A nanobody against a Bacillaceae transglycosylase

The target is a protein annotated as a transglycosylase from Bacillaceae, and the sequence used here may be just one domain of it. The binding site spans a helical surface and a neighbouring region of strands and loops that includes the N-terminus.

Target sequence: MKVICDECKKEFEIDLQTEIAKDNIEKNFFVCPNCDKEYIAFCTNQSVRKNQASIRMLYRDLRVAKTKKQNDKIKSKIKELEIVIKNEMDNLKGLIITSTD

Starting nanobody (VHH, 124 residues): DVQLVESGGGLVQPGGSLRLSCAASGFALSKYSAGWFRQAPGKEREFIGAIYGNSGLIYYAVSEKGRFTISRDNSKNTLYLQMNSLRPEDTAVYYCAAVPWYLGFGLGEDYLYWGQGTLVTVSS

Modelled complex:
Amino acid sequence: MKVICDECKKEFEIDLQTEIAKDNIEKNFFVCPNCDKEYIAFCTNQSVRKNQASIRMLYRDLRVAKTKKQNDKIKSKIKELEIVIKNEMDNLKGLIITSTD
Amino acid sequence: DVQLVESGGGLVQPGGSLRLSCAASGFALSKYSAGWFRQAPGKEREFIGAIYGNSGLIYYAVSEKGRFTISRDNSKNTLYLQMNSLRPEDTAVYYCAAVPWYLGFGLGEDYLYWGQGTLVTVSS
Repeated sequence: MKVICDECKKEFEIDLQTEIAKDNIEKNFFVCPNCDKEYIAFCTNQSVRKNQASIRMLYRDLRVAKTKKQNDKIKSKIKELEIVIKNEMDNLKGLIITSTD
Repeated sequence: DVQLVESGGGLVQPGGSLRLSCAASGFALSKYSAGWFRQAPGKEREFIGAIYGNSGLIYYAVSEKGRFTISRDNSKNTLYLQMNSLRPEDTAVYYCAAVPWYLGFGLGEDYLYWGQGTLVTVSS
């Protein structure tokens, strides 16, 4: 998969890598091979991954929901869990960026 | 009431170009990873490329060799696939797909929403 580095302006192929950072945070990142700039794509932990699995099940339930009441209840649960996941992923990314001085 | 609707398919001669559109409703594409797939008759579905919604980073399958370009117009909530130098082997049903950026990374089979597809036929 190919992109243009916004630092050195050279084209490169993405090689997405995962490593375990502090506090068992999974850091998902890639590196420009021309200038060695690191791009952090996203970070997860076990709590985020569990919530991601739960919200995926809710999306499956939504596809087969047969009443408006069921549909609205599932949408409400999805919205609540989305906020939790998004906020935690943003926090994890912030923690990793500040810890890599 | 999430929907993805592809359009722009049709018959085109070899060497020609075609732009496919994927109109999204019920959600903002800017918050989603979204991409293109295709399935030729008798073959498995093939990943073409995607935009990762969190950063806007665009990925292409290595096999595309620069003939295809993905773009997104957030004001129209529409994903595009520009296809150039078309060949008979590009004949397939083309699908767009999407997943919230926090659930999927545009790599393979984690997409939650799929369009019904648009047929592209490349033939003399």

All structures and outcomes below are computed predictions, and none has been checked by experiment. Residues are numbered sequentially along each chain, not by an antibody scheme. Each design is made from the best design so far and compared with it.

1. Y59->V + L112->R. In the starting nanobody, Y59 of CDR2 rests against target M1 and I14, while L112 of CDR3 lies against the target's own Y59. The design ranks worse, and both mutations are dropped. It cannot be placed reliably on the target, so its contacts are unknown. Shrinking one hydrophobic side chain or putting a charge on the other could each explain the loss.

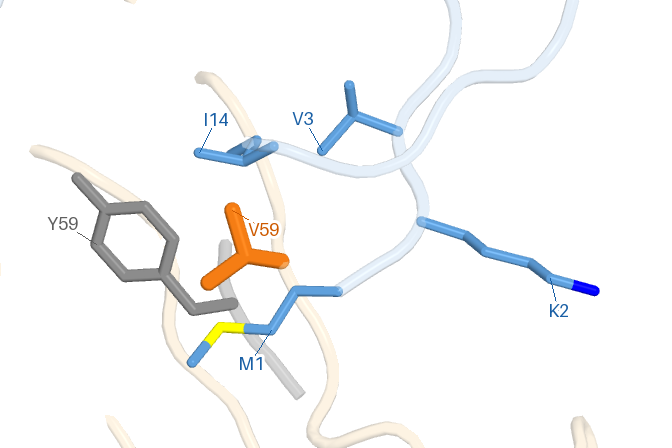
Binder Y59->V, with the old side chain in gray, the new one in orange, and target M1, K2, V3 and I14 in blue. Here and below, any dashes link polar atoms that lie close in one sampled model; the discussion ignores those that don't recur across predictions.

2. I58->L + L103->I. Binder I58 in CDR2 only grazes target K2 and V3. L103 in CDR3 sits against target I55 and Y59 and makes a backbone hydrogen bond to R56. The result is a poorer predicted binder and is set aside. No dependable complex emerges. Isoleucine branches closer to the backbone than leucine and may fit the helix less well at 103, though either mutation could be responsible.

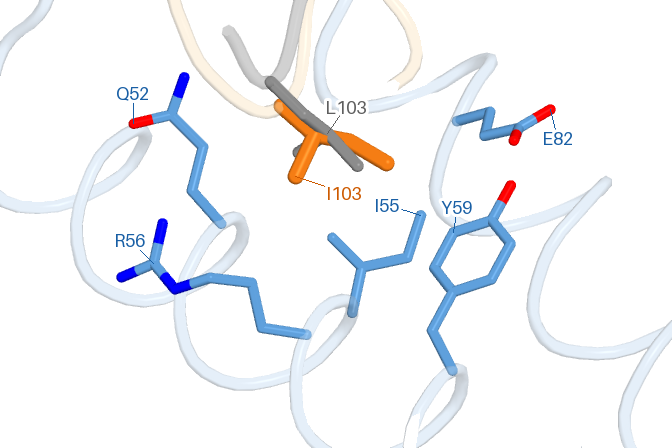
Binder L103->I beside target Q52, I55, R56, Y59 and E82.

3. L103->F. This changes only the CDR3 leucine that meets target I55, R56 and Y59. The design ranks worse, so the starting sequence remains the best design so far. Its placement is uncertain, but since phenylalanine is also hydrophobic, the likely problem is the size and flat shape of its ring.

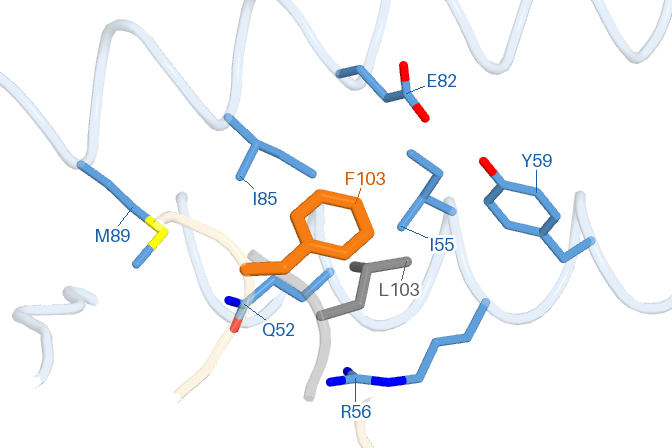
Binder L103->F among target residues including I55, R56, Y59 and I85.

4. A28->T + L57->M. Binder A28 in CDR1 has no consistent contact with the target, and L57 in CDR2 touches target V3 and F30. This is a better predicted binder, and both mutations are carried forward. T28 still has no steady partner, while M57 lies against target F30 and Y39. The long, flexible methionine may adapt well to these aromatic rings, although its effect is not separated from that of T28.

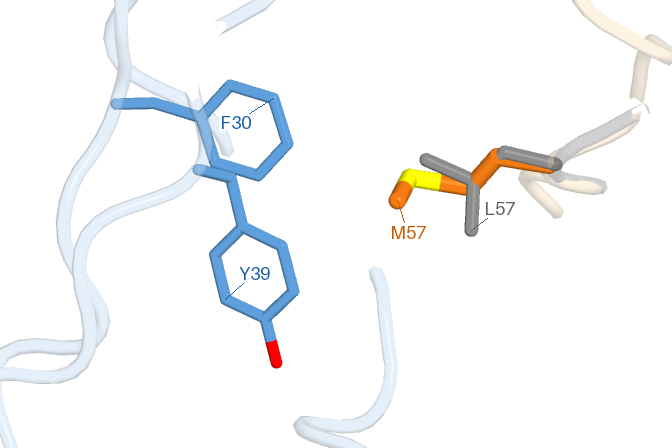
Binder L57->M with target F30 and Y39, the old binder laid onto the new pose.

5. N54->R + L112->I. In CDR2, N54 just brushes target K93, and in CDR3, L112 contacts target Y59. The pair ranks better and gives the new best design so far. R54 forms a salt bridge with target D90, and I112 keeps the contact with target Y59. The new charge pair plausibly outweighs the cost of bringing arginine near the positive target K93, but the isoleucine may contribute too.

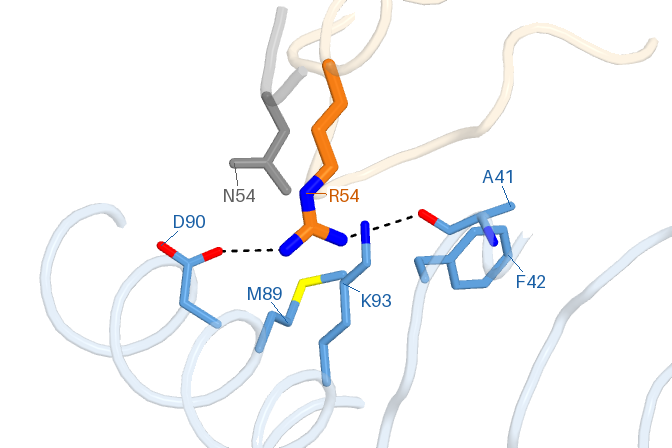
Binder N54->R with target A41, F42, M89, D90 and K93.

6. L103->H + Y113->F. Binder L103 now nestles among target Q52, I55, R56 and Y59, and Y113, also in CDR3, touches that same tyrosine. The design ranks far worse and is discarded. There is no trustworthy pose to inspect. A polar ring probably suits the leucine's niche badly, in keeping with the other replacements at 103, though the lost hydroxyl at 113 could also matter.

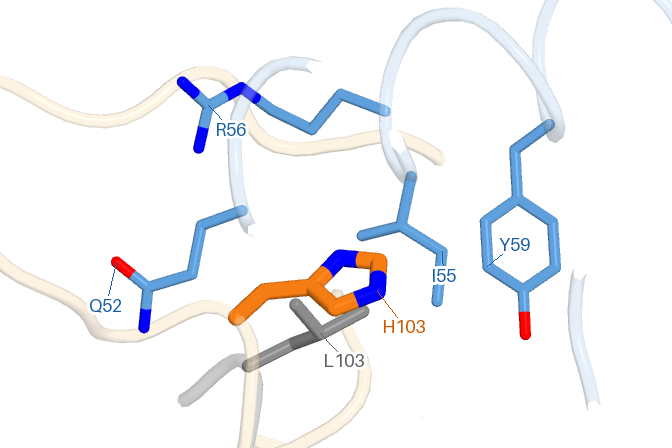
Binder L103->H beside target Q52, I55, R56 and Y59.

7. M57->I. In the best design so far, this CDR2 methionine reaches target V3, F30 and Y39. Isoleucine gives a poorer predicted binder, so methionine stays. I57 makes no lasting contact, which suggests that a shorter side chain branched near the backbone cannot reach the patch. Binder R54 also ceases to sit close to target K93, but any relief from that repulsion is evidently too small to compensate.

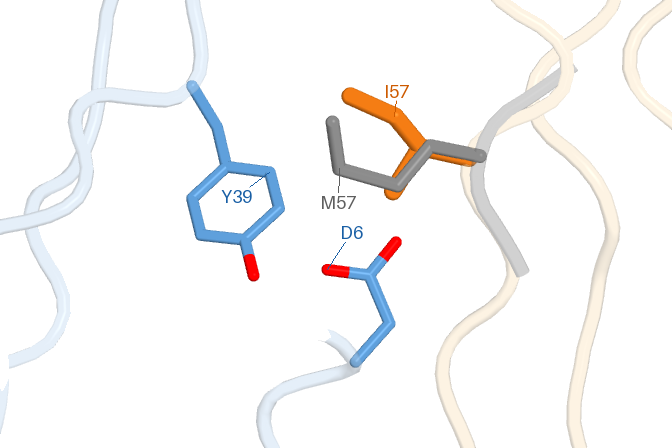
Binder M57->I with target D6 and Y39, the old binder superimposed on the new pose.

8. Y102->H + L103->I. Binder Y102 in CDR3 lies against target I55, E82, I85 and K86, with a backbone hydrogen bond to Q52. Its neighbour L103 contacts target Q52, I55, R56 and Y59. This design is a far poorer predicted binder, and neither mutation is kept. Its position on the target is unresolved. Altering adjacent residues that both fit against the helices probably undermines the hold of the whole loop.

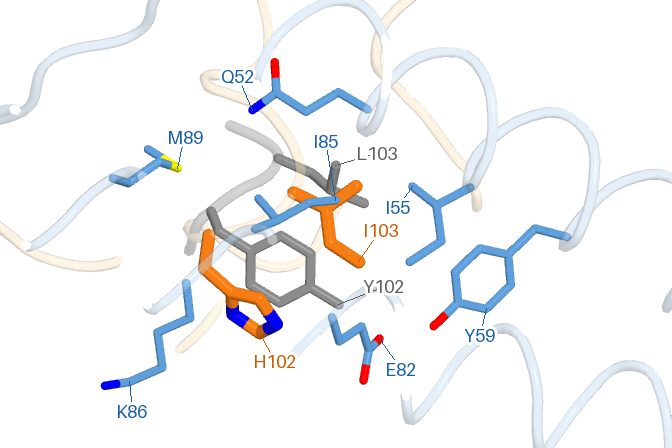
Binder Y102->H + L103->I among target residues including Q52, I55, Y59, E82 and I85.

9. P100->L + Y102->M. Binder P100 in CDR3 touches target Y59, while Y102 spans target I55, E82, I85 and K86. The design ranks worse and is not retained. L100 meets target Y59 and E82. M102 keeps the backbone hydrogen bond to target Q52 and touches E82, I85 and M89, but not I55 or K86. Elsewhere, binder F105 picks up target L16. Losing the aromatic ring, or the proline's restraint on the loop, may cost more than the added contacts return.

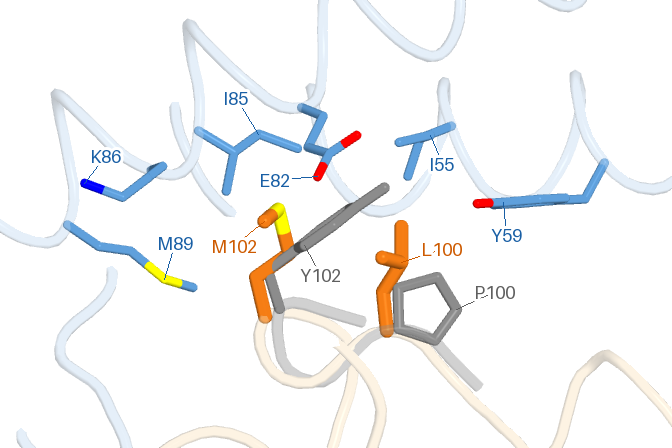
Binder P100->L + Y102->M with target I55, Y59, E82, I85, K86 and M89.

10. Y102->F + G104->K. These mutations remove the hydroxyl from the binder tyrosine beside target E82 and add a side chain to a CDR3 glycine with no steady target contact. The outcome is a much poorer predicted binder, and both are dropped. No reliable complex is available to show why. The hydroxyl, which can account for the hydrogen bond to target E82 in the starting design, may be missed. Lysine might also strain the loop or repel target R56.

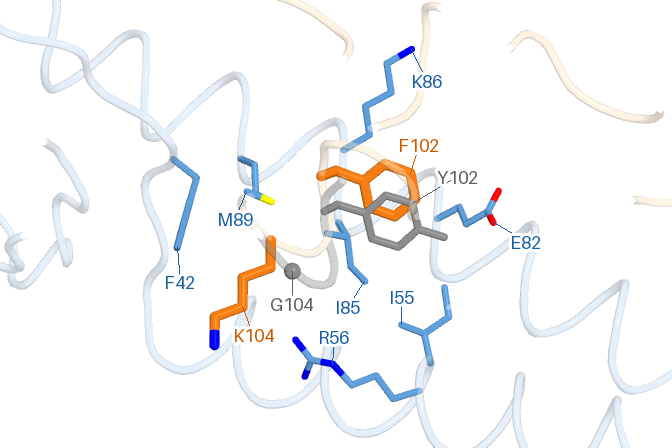
Binder Y102->F + G104->K among target residues including F42, R56, E82 and I85.

11. G104->D + D110->K. Binder G104 has no regular partner, whereas D110, also in CDR3, makes a backbone hydrogen bond to target R56. The design ranks worse, leaving the best design so far unchanged. D104 gains a salt bridge with target R56, while K110 lies against that arginine without the hydrogen bond. Placing positive charges together, or giving up glycine's backbone freedom, may more than cancel the new salt bridge.

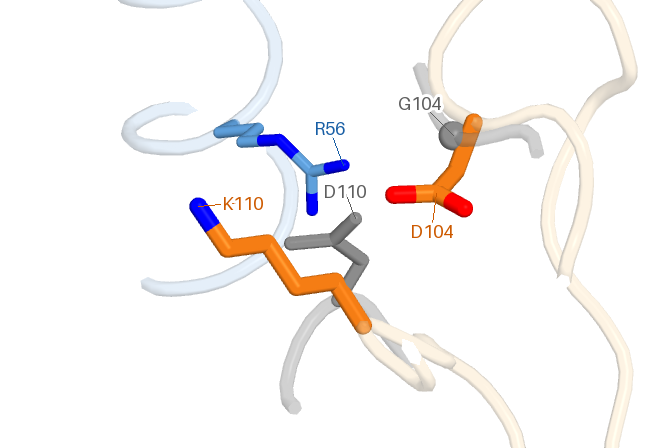
Binder G104->D + D110->K with target R56.

12. L107->D. This CDR3 leucine rests on target M1. With aspartate the design ranks better and becomes the best design so far. D107 still touches target M1, while binder F47 loses its contact with that residue. Binder Y60 now lies against target K2, and binder F105 against target L16. The gain may come from this resettling around the strands. Attraction to the target's N-terminal amino group is conceivable, but no such salt bridge appears in the model.

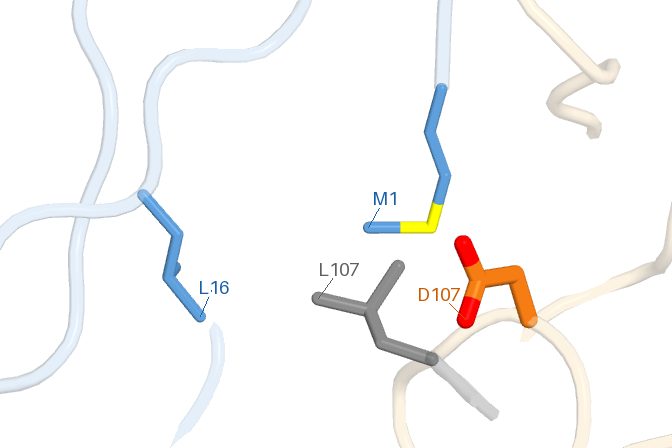
Binder L107->D beside target M1 and L16.

13. Y102->N. The binder tyrosine now contacts target I55, E82, I85, K86 and M89, with a hydrogen bond to E82 and a backbone hydrogen bond to Q52. Asparagine ranks far worse, so tyrosine stays. The mutant has no well-defined placement. This single mutation shows that position 102 matters in its own right, probably because a small amide cannot cover the hydrophobic surface or reach as far as the ring and its hydroxyl.

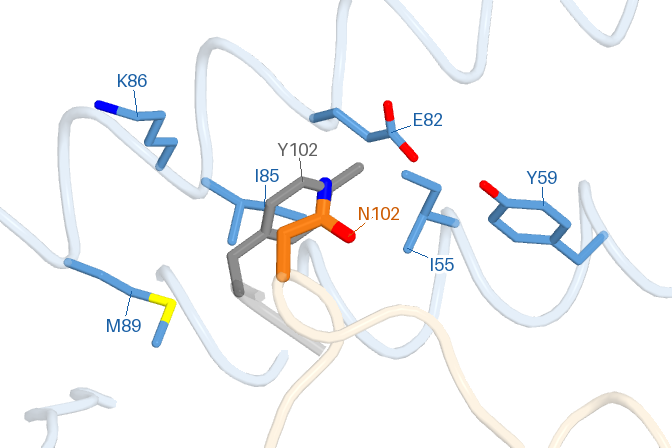
Binder Y102->N with target I55, Y59, E82, I85, K86 and M89.

14. Y59->H + I112->V. Binder Y59 leans on target M1, and binder I112 on target Y59. The design is a far poorer predicted binder and is set aside. V112 keeps its contact, but H59 has no steady one and the nanobody shifts. Binder Y52 loses both its contact with target A41 and its hydrogen bond to that residue's backbone, and binder R54 loses its salt bridge with target D90. The binder's Y59 may therefore help seat all of CDR2, although the smaller valine could share responsibility.

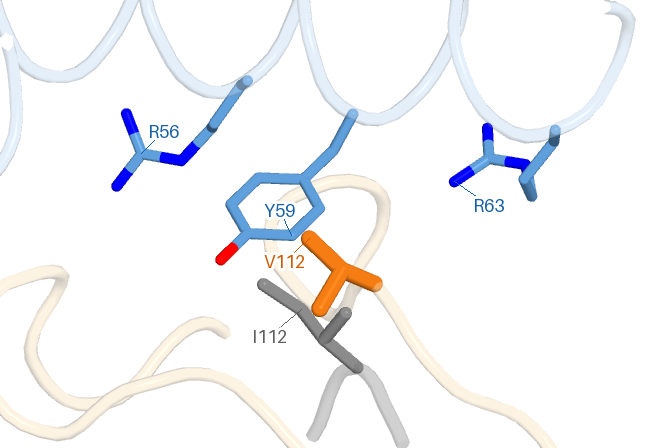
Binder I112->V beside target R56, Y59 and R63.

15. F105->E + D110->Y. Binder F105 in CDR3 is surrounded by target M1, L16, F30, A41 and F42. D110 lies against target R56, now with a salt bridge as well as the backbone hydrogen bond. This design ranks much worse, and neither mutation is carried forward. Its binding geometry is too uncertain to read. Forcing a charge into a hydrophobic pocket and removing the arginine's acidic partner are both likely to be costly.

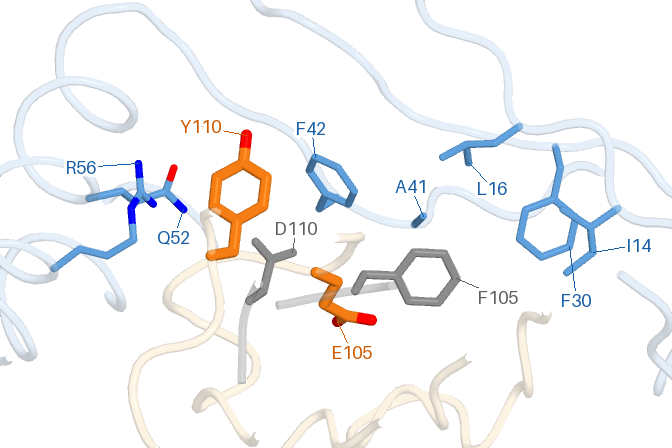
Binder F105->E + D110->Y among target residues including L16, F30, A41, F42 and R56.

16. M57->S. The CDR2 methionine here contacts target V3 and F30. Serine makes a far poorer predicted binder, and methionine is retained. S57 only skims target I14. In the binder framework, Y60 loses its contact and backbone-to-backbone hydrogen bond with target K2, and V62 comes away from target M1. A long hydrophobic side chain at 57 seems to help hold this whole stretch against the target's N-terminal strand.

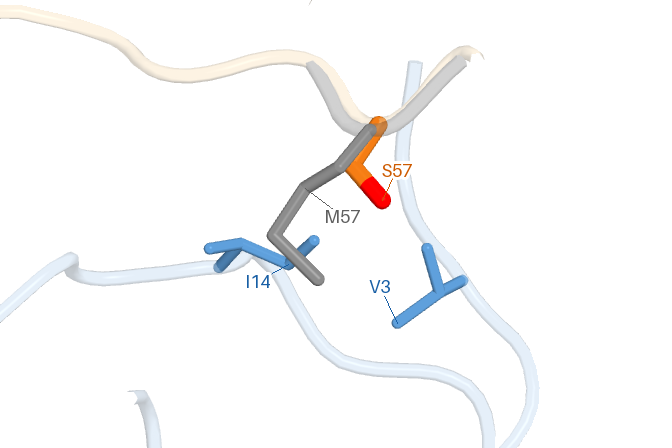
Binder M57->S with target V3 and I14, the old binder overlaid on the new pose.

The best design overall is design 12, which carries A28->T + N54->R + L57->M + L107->D + L112->I. It ranks far better than the starting nanobody, and its interface is predicted with moderate confidence.

Final sequence: DVQLVESGGGLVQPGGSLRLSCAASGFTLSKYSAGWFRQAPGKEREFIGAIYGRSGMIYYAVSEKGRFTISRDNSKNTLYLQMNSLRPEDTAVYYCAAVPWYLGFGDGEDYIYWGQGTLVTVSS

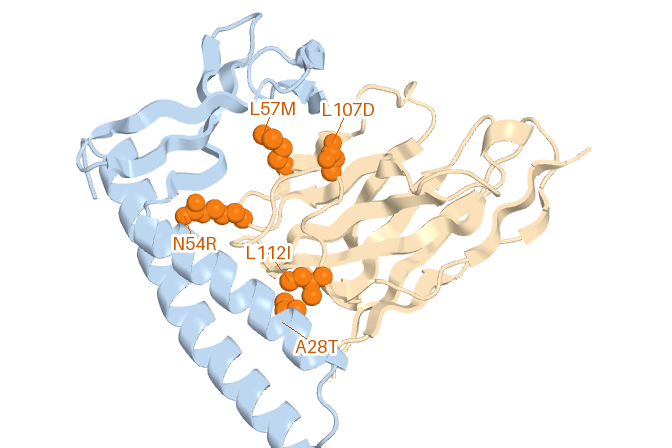
The whole final complex, with the target in pale blue, the binder in pale orange, and side chains that differ from the start as orange spheres.

Against this target, the predictions favor a CDR3 that closely fits both parts of the site. On the helices, they favor tyrosine at binder 102, covering target I55, I85 and M89 and hydrogen bonding to E82, and leucine at 103, against target I55 and Y59. Single mutations support both choices. Toward the strands, binder F105 fills a hydrophobic pocket, while binder D110 pairs with target R56 and binder P100, I112 and Y113 gather around target Y59. The case for these residues is less direct, since it rests on contacts and paired mutations.

Around that core, the predictions favor methionine at binder 57 to reach target V3 and F30, and aspartate over leucine at binder 107 beside target M1. More tentatively, they favor tyrosine at binder 59 and arginine at binder 54, the latter facing target D90. They disfavor small polar residues at binder 57 or 102, isoleucine at 57, and rings at 103, and they suggest avoiding a charge at 105 or a positive residue next to target R56. An added contact or salt bridge does not ensure a better predicted binder when it comes at the expense of the existing fit.